# A minibinder against an acyl-CoA thioesterase

The target is an acyl-CoA thioesterase from Actinomycetota, a member of the enzyme family that hydrolyzes thioesters of coenzyme A. Its site combines an exposed strand edge, a neighboring helix and a polar loop.

Target sequence: MGGVCSQPAVPQADGWFSWQLRVGFAETDAQRIVHHAEYLVYMEEARCELVRALGVPYKLLEERGVNLVVTRADLIYKAPAVYDDLLRVRTRVGCVRSREVVFEYRIEHADSGRLLVEGVTQHVFVDRDLKAIRAPEWAVSALVHINSD

Starting design, a 68-residue minibinder: GVIEFEEGVDWEEIYEEALRDLRRNGSVTLEVPLTVDPQRALYALLAAAHEVRREVRIRVIFHLPPSQ

The two are predicted to dock like this:
């Protein structure tokens, strides 16, 4: 799963966006079980597509001298996925604070709906020197727009 | 348990401590400075989690330098 995701995130209810992938051999151990670390890659890809759909792709942030750096990750691994499973990664902006944004994730079997992994990540807005800054108004507007309907 | 790391990174020690906490409690928390590569820190914990093969909770906190 190393390449750029070509599939956009699809909006759903309550600010959730859906993104799908098929588990490949390279992501699994000798028993065809997905390595725990691979779920971070799935979450990252889904998050990238979420913020793109909201109008603030990471490239735009970077061009404007802004980065998001992870300051907290909270992950619950409930059940494994295996080779050739179709997975749905649901992502949502949880909240935006003065210097932070929180993302929420749910990774499910796409066919059965069985929940495999839950995640929350917290990110701080920083400048190019990794100094914490207030979230720019244009970023806040984009990140909370879907939740203000 | 909370595993704290302030300088220098011993990834083998982090892995072994995480494995013990996961086996004992089903959970592990790691606190490291952001100067530690976040991907390496998460990979060490998640490699340990993969070996436990049960429901587990992972928490990692990356400390930013103080704003100046």
């Amino acid at each position: 799963m190393g390449g750029v995701c070509s599939q956009p995130a699809v909006p759903q209810a309550d600010g959730w966006f859906s993104w799908q992938l098929r588990v490949g051999f390279a992501e699994t151990d000798a028993q065809r079980i997905v390595h725990h670390a691979e779920y971070l890659v799935y979450m990252e890809e889904a998050r990238c597509e979420l913020v793109r759909a909201l109008g603030v792709p990471y490239k735009l942030l970077e061009e404007r001298g802004v980065n998001l750096v992870v300051t907290r990750a909270d992950l619950i691994y409930k059940a494994p996925a295996v080779y050739d499973d179709l997975l749905r990664v649901r992502t949502r902006v949880g909240c935006v604070r003065s210097r932070e944004v929180v993302f929420e994730y749910r990774i499910e079997h796409a066919d059965s709906g069985r929940l495999l992994v839950e995640g929350v990540t917290q990110h701080v807005f920083v400048d190019r020197d990794l100094k914490a800054i207030r979230a720019p108004e244009w970023a806040v507007s984009a990140l909370v727009h879907i939740n203000s309907d | 348990g909370v595993i704290e790391f302030e300088e220098g990174v011993d990834w083998e020690e982090i892995y072994e401590e995480a494995l013990r906490d996961l086996r004992r409690n089903g959970s592990v928390t790691l606190e490291v400075p952001l100067t530690v590569d976040p991907q390496r820190a998460l990979y060490a914990l998640l490699a340990a989690a993969h070996e436990v093969r049960r429901e587990v909770r992972i928490r990692v906190i990356f400390h930013l330098p103080p704003s100046q």

The binder's third strand pairs with the target strand running from Val69 to Tyr77, through backbone hydrogen bonds from binder residues 56, 58, 60 and 62. Its second helix lies against target His36, Ala37 and Leu40 and ends near target Asp29 and Gln31. Every structure here, and every verdict on whether binding rises, falls or holds, comes from computation rather than measurement.

Mutations always refer to the binder, and each variant is built on, and compared with, the best design so far.

## The helix end and the polar loop

The first variant combines His50Asn with Arg57Trp. Binder His50 hydrogen-bonds to target Asp29 and His36, including the His36 backbone, and rests against His35 and His36; binder Arg57 lies on target Ile76. The variant is predicted to bind far more weakly. Trp57 still covers Ile76, but Asn50 reaches only His36. The shorter amide probably cannot span the same polar network, though the loss of charge at 57 may also contribute.

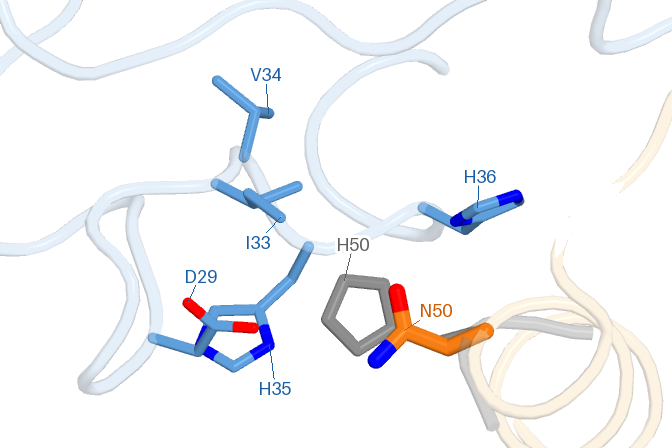
His50Asn near target Asp29, His35 and His36, with the old side chain in gray, the new in orange and target residues in blue. Each close-up shows one of several predicted models, with close polar atoms joined by dashes; some don't hold up in repeat predictions, and the text doesn't count them.

His50Tyr alone puts a larger ring at that junction of Asp29, His35 and His36. It scores below the starting design. The tyrosine hydrogen-bonds to target Asp29 and touches Ile33 and His36, but the hydrogen bonds to His36 disappear, as does binder Ala49's contact with it. A single distant hydroxyl seems a poor substitute for two ring nitrogens.

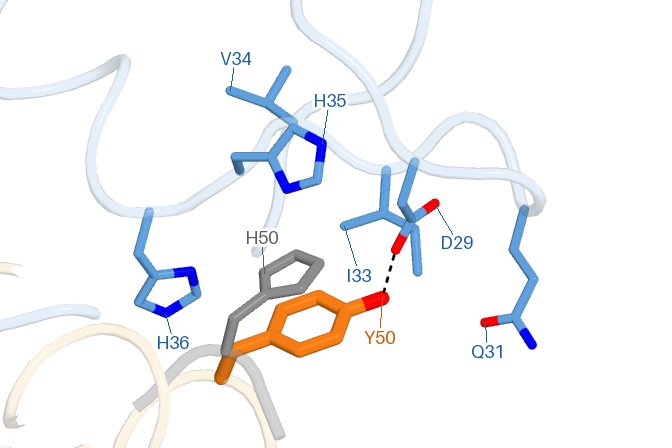
His50Tyr beside target Asp29, Ile33, His35 and His36.

Arg53His alters a binder loop residue that hydrogen-bonds to target Gln31. Predicted binding is essentially unchanged, and the starting design is retained. His53 makes no lasting contact, so the original bond appears to be worth little, as is common where water competes for both partners.

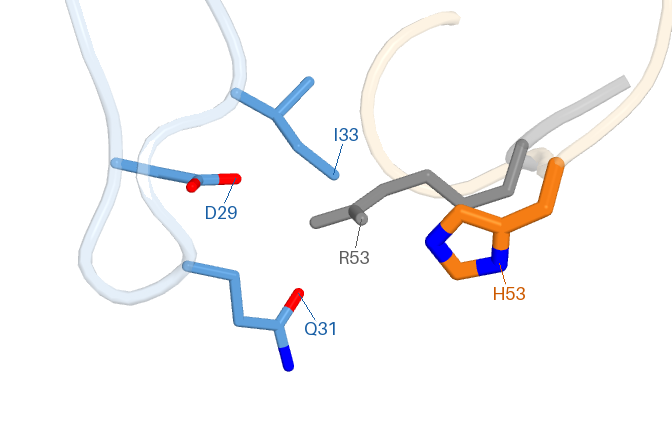
Arg53His near target Asp29, Gln31 and Ile33.

## Around the target's strand edge

Leu64Met changes a loop residue that only grazes target Val124. The variant ranks about level with the starting design and is not kept. The flexible methionine settles against target Thr71, a peripheral contact that brings no evident benefit.

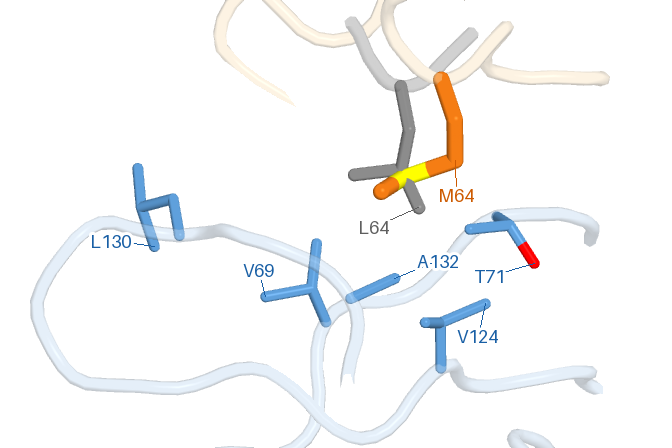
Leu64Met among target Val69, Thr71 and Val124.

Leu34Val and Gln39Arg come together. Binder Leu34 leans on target Val69, while Gln39, in the helix, has no consistent partner. The pair is predicted to improve binding, and this becomes the best design so far. Val34 keeps the Val69 contact, and Arg39 lies along target Leu40 and forms a salt bridge with Glu44. Arginine suits such a spot, offering a hydrocarbon stem to the leucine and a positive tip to the glutamate. That is a plausible source of the gain, although neither mutation is tested alone.

Other contacts shift too. Binder Leu42 gains target Ala73, Ala47 gains His36, and Ala49 trades His36 for Tyr77. Binder Leu46 leaves target Ala37 and Tyr77, and His50 now hydrogen-bonds to Tyr77.

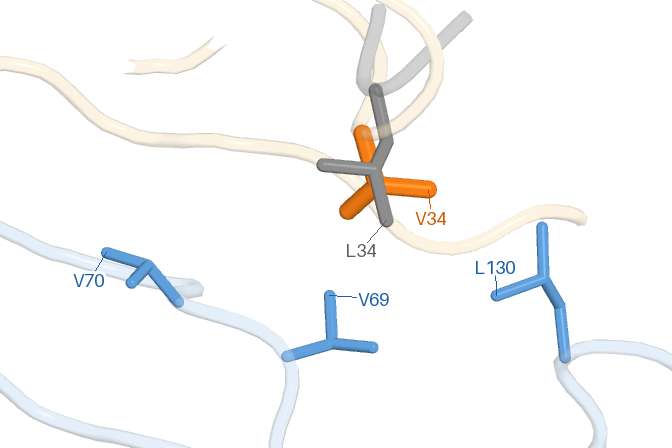
Leu34Val next to target Val69, Val70 and Leu130.

Ile58Leu moves a side-chain branch in the pairing strand, where binder Ile58 meets target Leu75 through both backbone and side chain. Predicted binding is reduced. Leu58 keeps both interactions, so the contacts do not explain the result. Isoleucine, branched at its β carbon, generally favors strands more than leucine does, which may matter here.

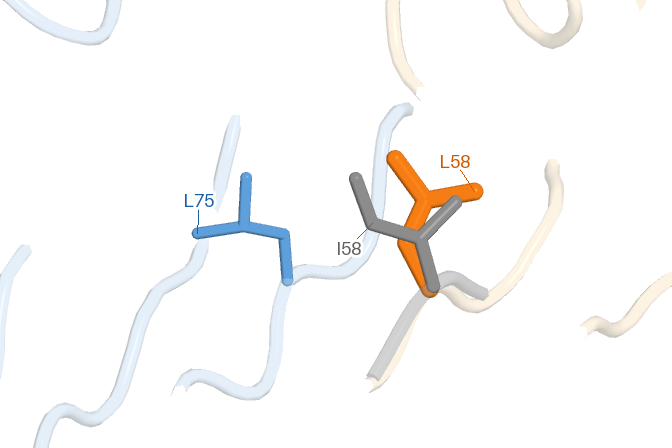
Ile58Leu opposite target Leu75.

His50Tyr is next paired with Val60Leu. Binder His50 at this stage touches target His36 and hydrogen-bonds to Tyr77, and Val60 makes a backbone hydrogen bond with target Ala73. The variant ranks lower. Tyr50 touches target His36 and Pro80 but loses the hydrogen bond. Leu60 keeps its backbone pairing, yet binder Leu42 separates from target Ala73 and Ile58 loses its side-chain contact with Leu75. Either mutation could be costly.

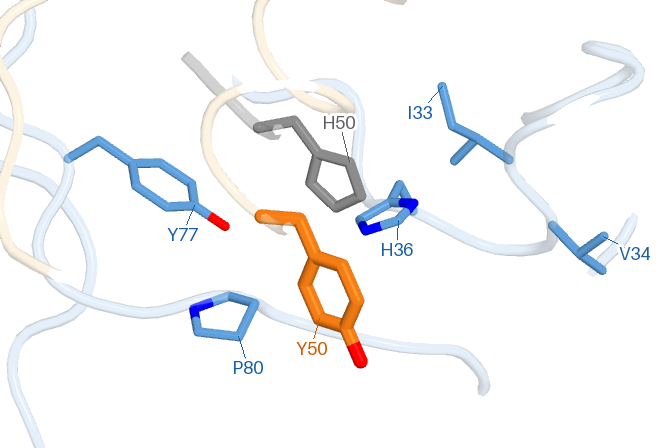
His50Tyr among target His36, Tyr77 and Pro80.

Val60Leu by itself isolates the change opposite target Ala73. It scores far below the best design so far. The backbone bond survives and binder Val56 gains contact with target Tyr77, but the same Leu42 and Ile58 contacts vanish. The longer side chain probably disturbs the fit of its neighbors, and it also gives up valine's preference for strands.

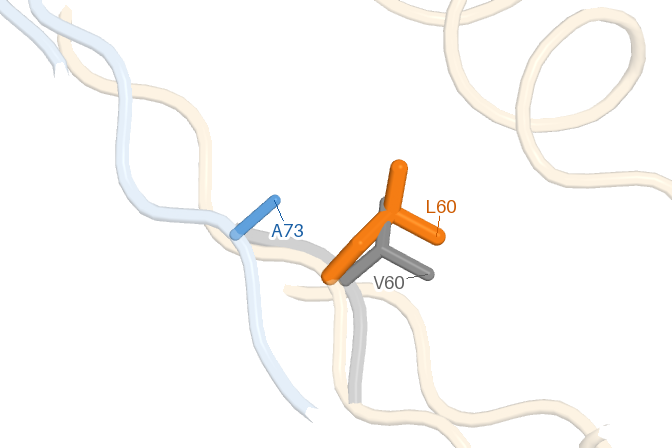
Val60Leu opposite target Ala73.

Another variant joins Val60Leu to Tyr43Arg, replacing a binder ring that covers target Ala37 and Leu40. It is predicted to bind more weakly, though the drop is smaller than with Val60Leu alone. Arg43 merely brushes Ala37. Binder Leu42 moves from target Ala73 to Leu75, and Ile58 again loses its side-chain contact with Leu75. These recurring losses point to Leu60; why the penalty is milder is unclear.

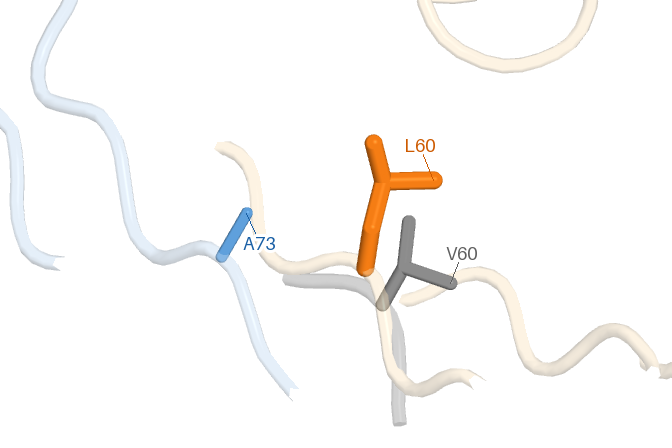
Val60Leu, from the variant with Tyr43Arg, facing target Ala73.

## The flanks of the paired strands

His50Tyr is combined with Arg54Gly. Binder His50 contacts target His36 and Tyr77, whereas Arg54 only skims Tyr77 and Lys78. The combination is predicted to impair binding. Tyr50 hydrogen-bonds to target Asp29 instead of Tyr77, Gly54 remains marginal, and binder Leu42, Ala47 and Ala49 each lose a contact. The bulkier ring may displace the helix, and glycine may loosen the loop.

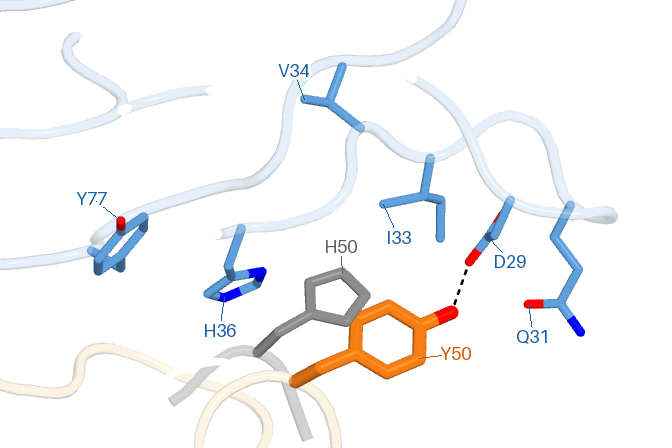
His50Tyr near target Asp29, His36 and Tyr77.

Arg39Lys and Arg57Tyr replace two binder arginines, the first engaged with target Leu40 and Glu44, the second with Ile76. Predicted binding is reduced. Tyr57 keeps Ile76 and adds a hydrogen bond to target Asp74, but Lys39 finds no stable partner. Positive charge alone thus seems insufficient at 39, where arginine's reach and broad guanidinium group may be needed. The tyrosine's share in the outcome is unknown.

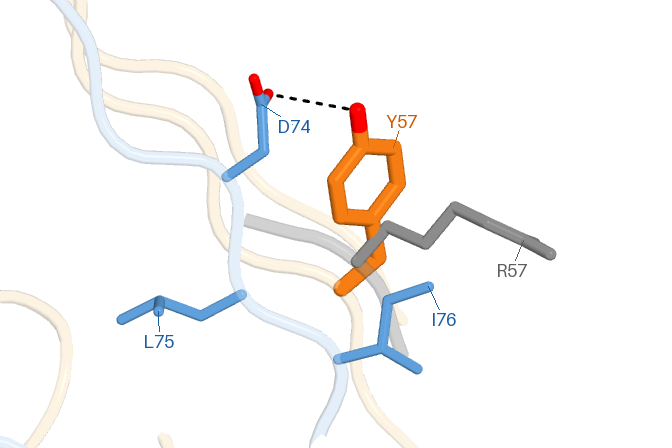
Arg57Tyr alongside target Asp74, Leu75 and Ile76.

Arg57Ile and Ile61Tyr both fall in the binder's pairing strand, where Arg57 rests on target Ile76 and Ile61 lightly touches Thr71 and Arg72. The variant ranks lower. Tyr61 lies against target Arg72, but Ile57 gives up Ile76 and only brushes Leu75. Farther away, the salt bridge from binder Arg39 to target Glu44 is lost. The new aromatic contact apparently does not repay these losses.

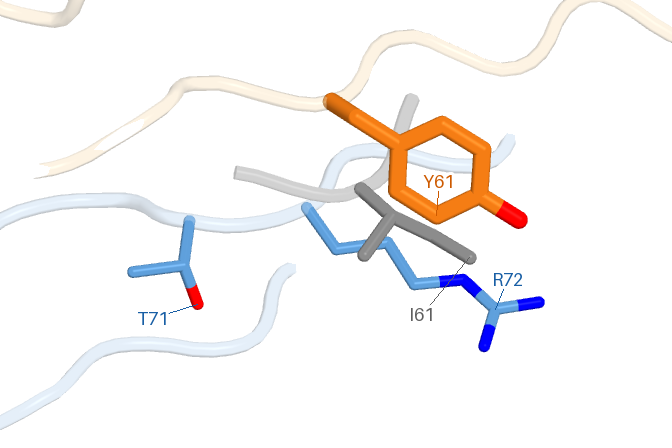
Ile61Tyr beside target Thr71 and Arg72.

## The helix face at target His36

Leu46Ala trims a residue in the binder helix that touches target His36 and Leu75. The variant is predicted to bind more tightly and becomes the best design so far. Ala46 sits against target His36 and Ala37. Binder Ala49 regains His36, and His50 leaves Tyr77 to recover its hydrogen bond with Asp29 and its contact with His35. Alanine favors helices, and its small size probably lets this one seat better against the target. Removing a hydrophobic side chain can help when it allows neighbors to fit.

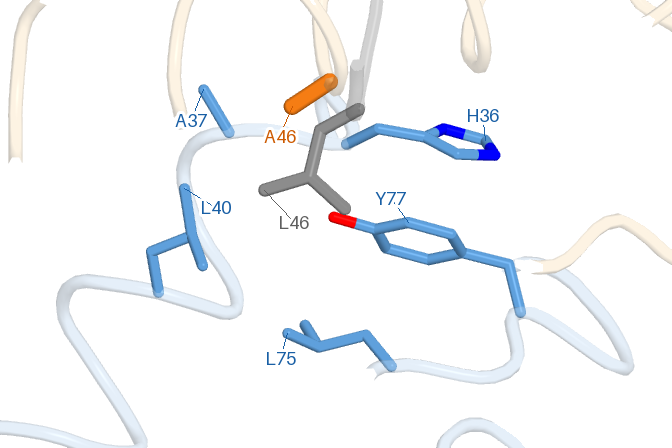
Leu46Ala among target His36, Ala37, Leu40, Leu75 and Tyr77.

In this new setting, His50Tyr is tried with Ile58Leu. Binder His50 again hydrogen-bonds to target Asp29 and His36, and Ile58 pairs with the Leu75 backbone while touching Tyr77. The variant scores below the best design so far. Leu58 adds a side-chain contact with Leu75, but Tyr50 loses the hydrogen bonds to His36, and a salt bridge between binder Arg57 and target Asp74 disappears. Each mutation was unfavorable alone, and the smaller residue at 46 does not rescue the pair.

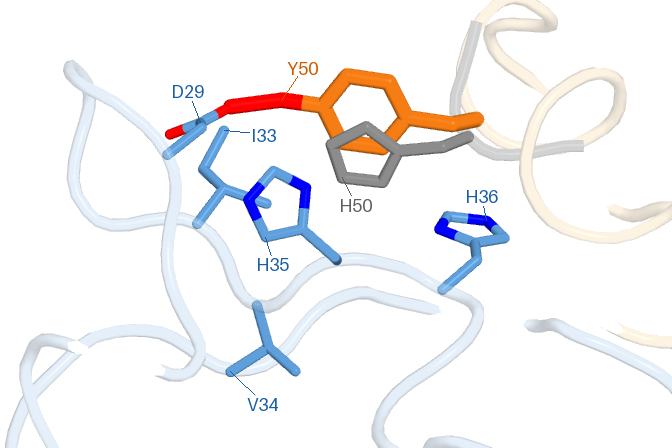
His50Tyr facing target Asp29, His35 and His36.

## The binder's tail

Ser67His changes a residue near the binder's C terminus that has no regular contact with the target. It is predicted to impair binding. His67 finds no partner either, so the contacts offer no explanation.

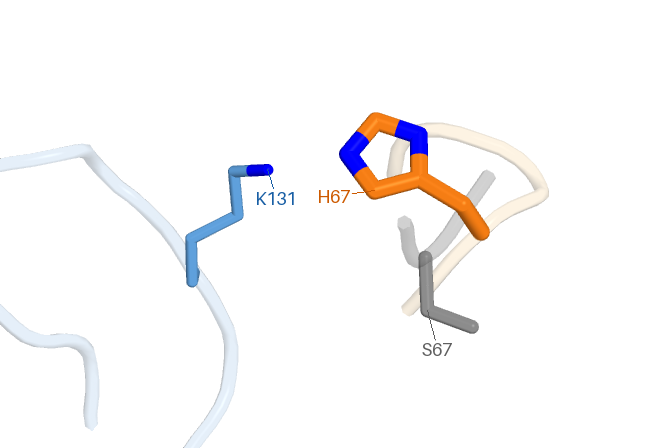
Ser67His with target Lys131.

Ser67His is also combined with His50Tyr, altering both the free tail and the histidine bonded to target Asp29 and His36. The variant is predicted to bind more weakly. His67 only grazes target Lys131. Tyr50 keeps a hydrogen bond to Asp29 and touches His35 and His36, but no longer hydrogen-bonds to His36. Binder Ala49 loses His36 and Arg57 loses its salt bridge to Asp74. As before, tyrosine seems to fill the space without reproducing histidine's polar network.

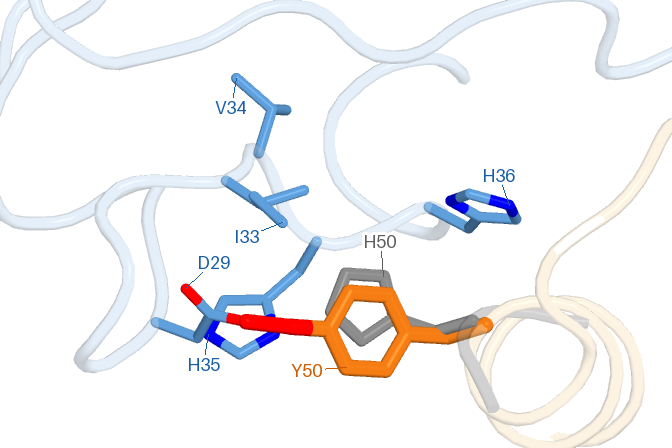
His50Tyr, from the variant with Ser67His, near target Asp29, His35 and His36.

## What the target asks of a binder

The best design overall carries Leu34Val, Gln39Arg and Leu46Ala. It ranks higher than the starting design, and its interface is predicted with confidence.

Final design: GVIEFEEGVDWEEIYEEALRDLRRNGSVTLEVPVTVDPRRALYALAAAAHEVRREVRIRVIFHLPPSQ

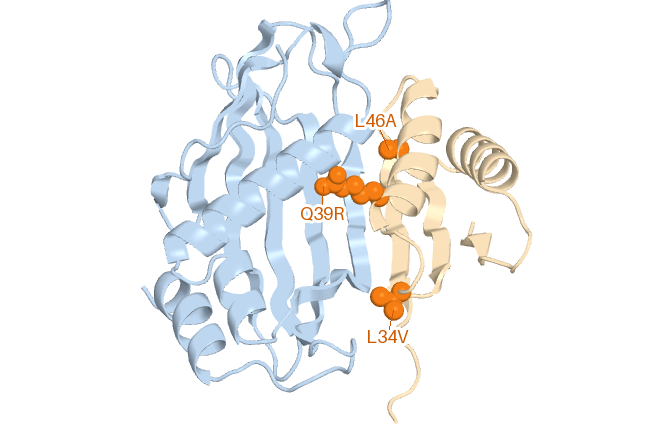
The whole final complex, with the target in pale blue, the binder in pale orange and side chains that differ from the start as orange spheres.

The predictions favor a binder strand whose residues 56, 58, 60 and 62 pair with target Tyr77, Leu75, Ala73 and Thr71. Its β-branched Ile58 and Val60 are preferred to leucine, especially at 60. Binder Arg57 and Arg59 complement target Asp74 in the final model, and every variant replacing Arg57 ranks lower, although each carries a second mutation.

On the helix, the predictions favor a small residue at 46 against target His36 and Ala37, and histidine at 50 to bridge Asp29 and His36. Arginine at 39, introduced together with Val34, reaches target Glu44 where lysine does not. Binder Leu42 and Tyr43 supply nonpolar contact with target Leu40 and Ala37.

Binder positions 53 and 64 tolerate the substitutions tried, without predicted gain. The changes to avoid are tyrosine and probably asparagine at 50, leucine at 58 or 60, and histidine at 67. Overall, the modelled site rewards a close-fitting helix and well-placed polar groups more than added bulk.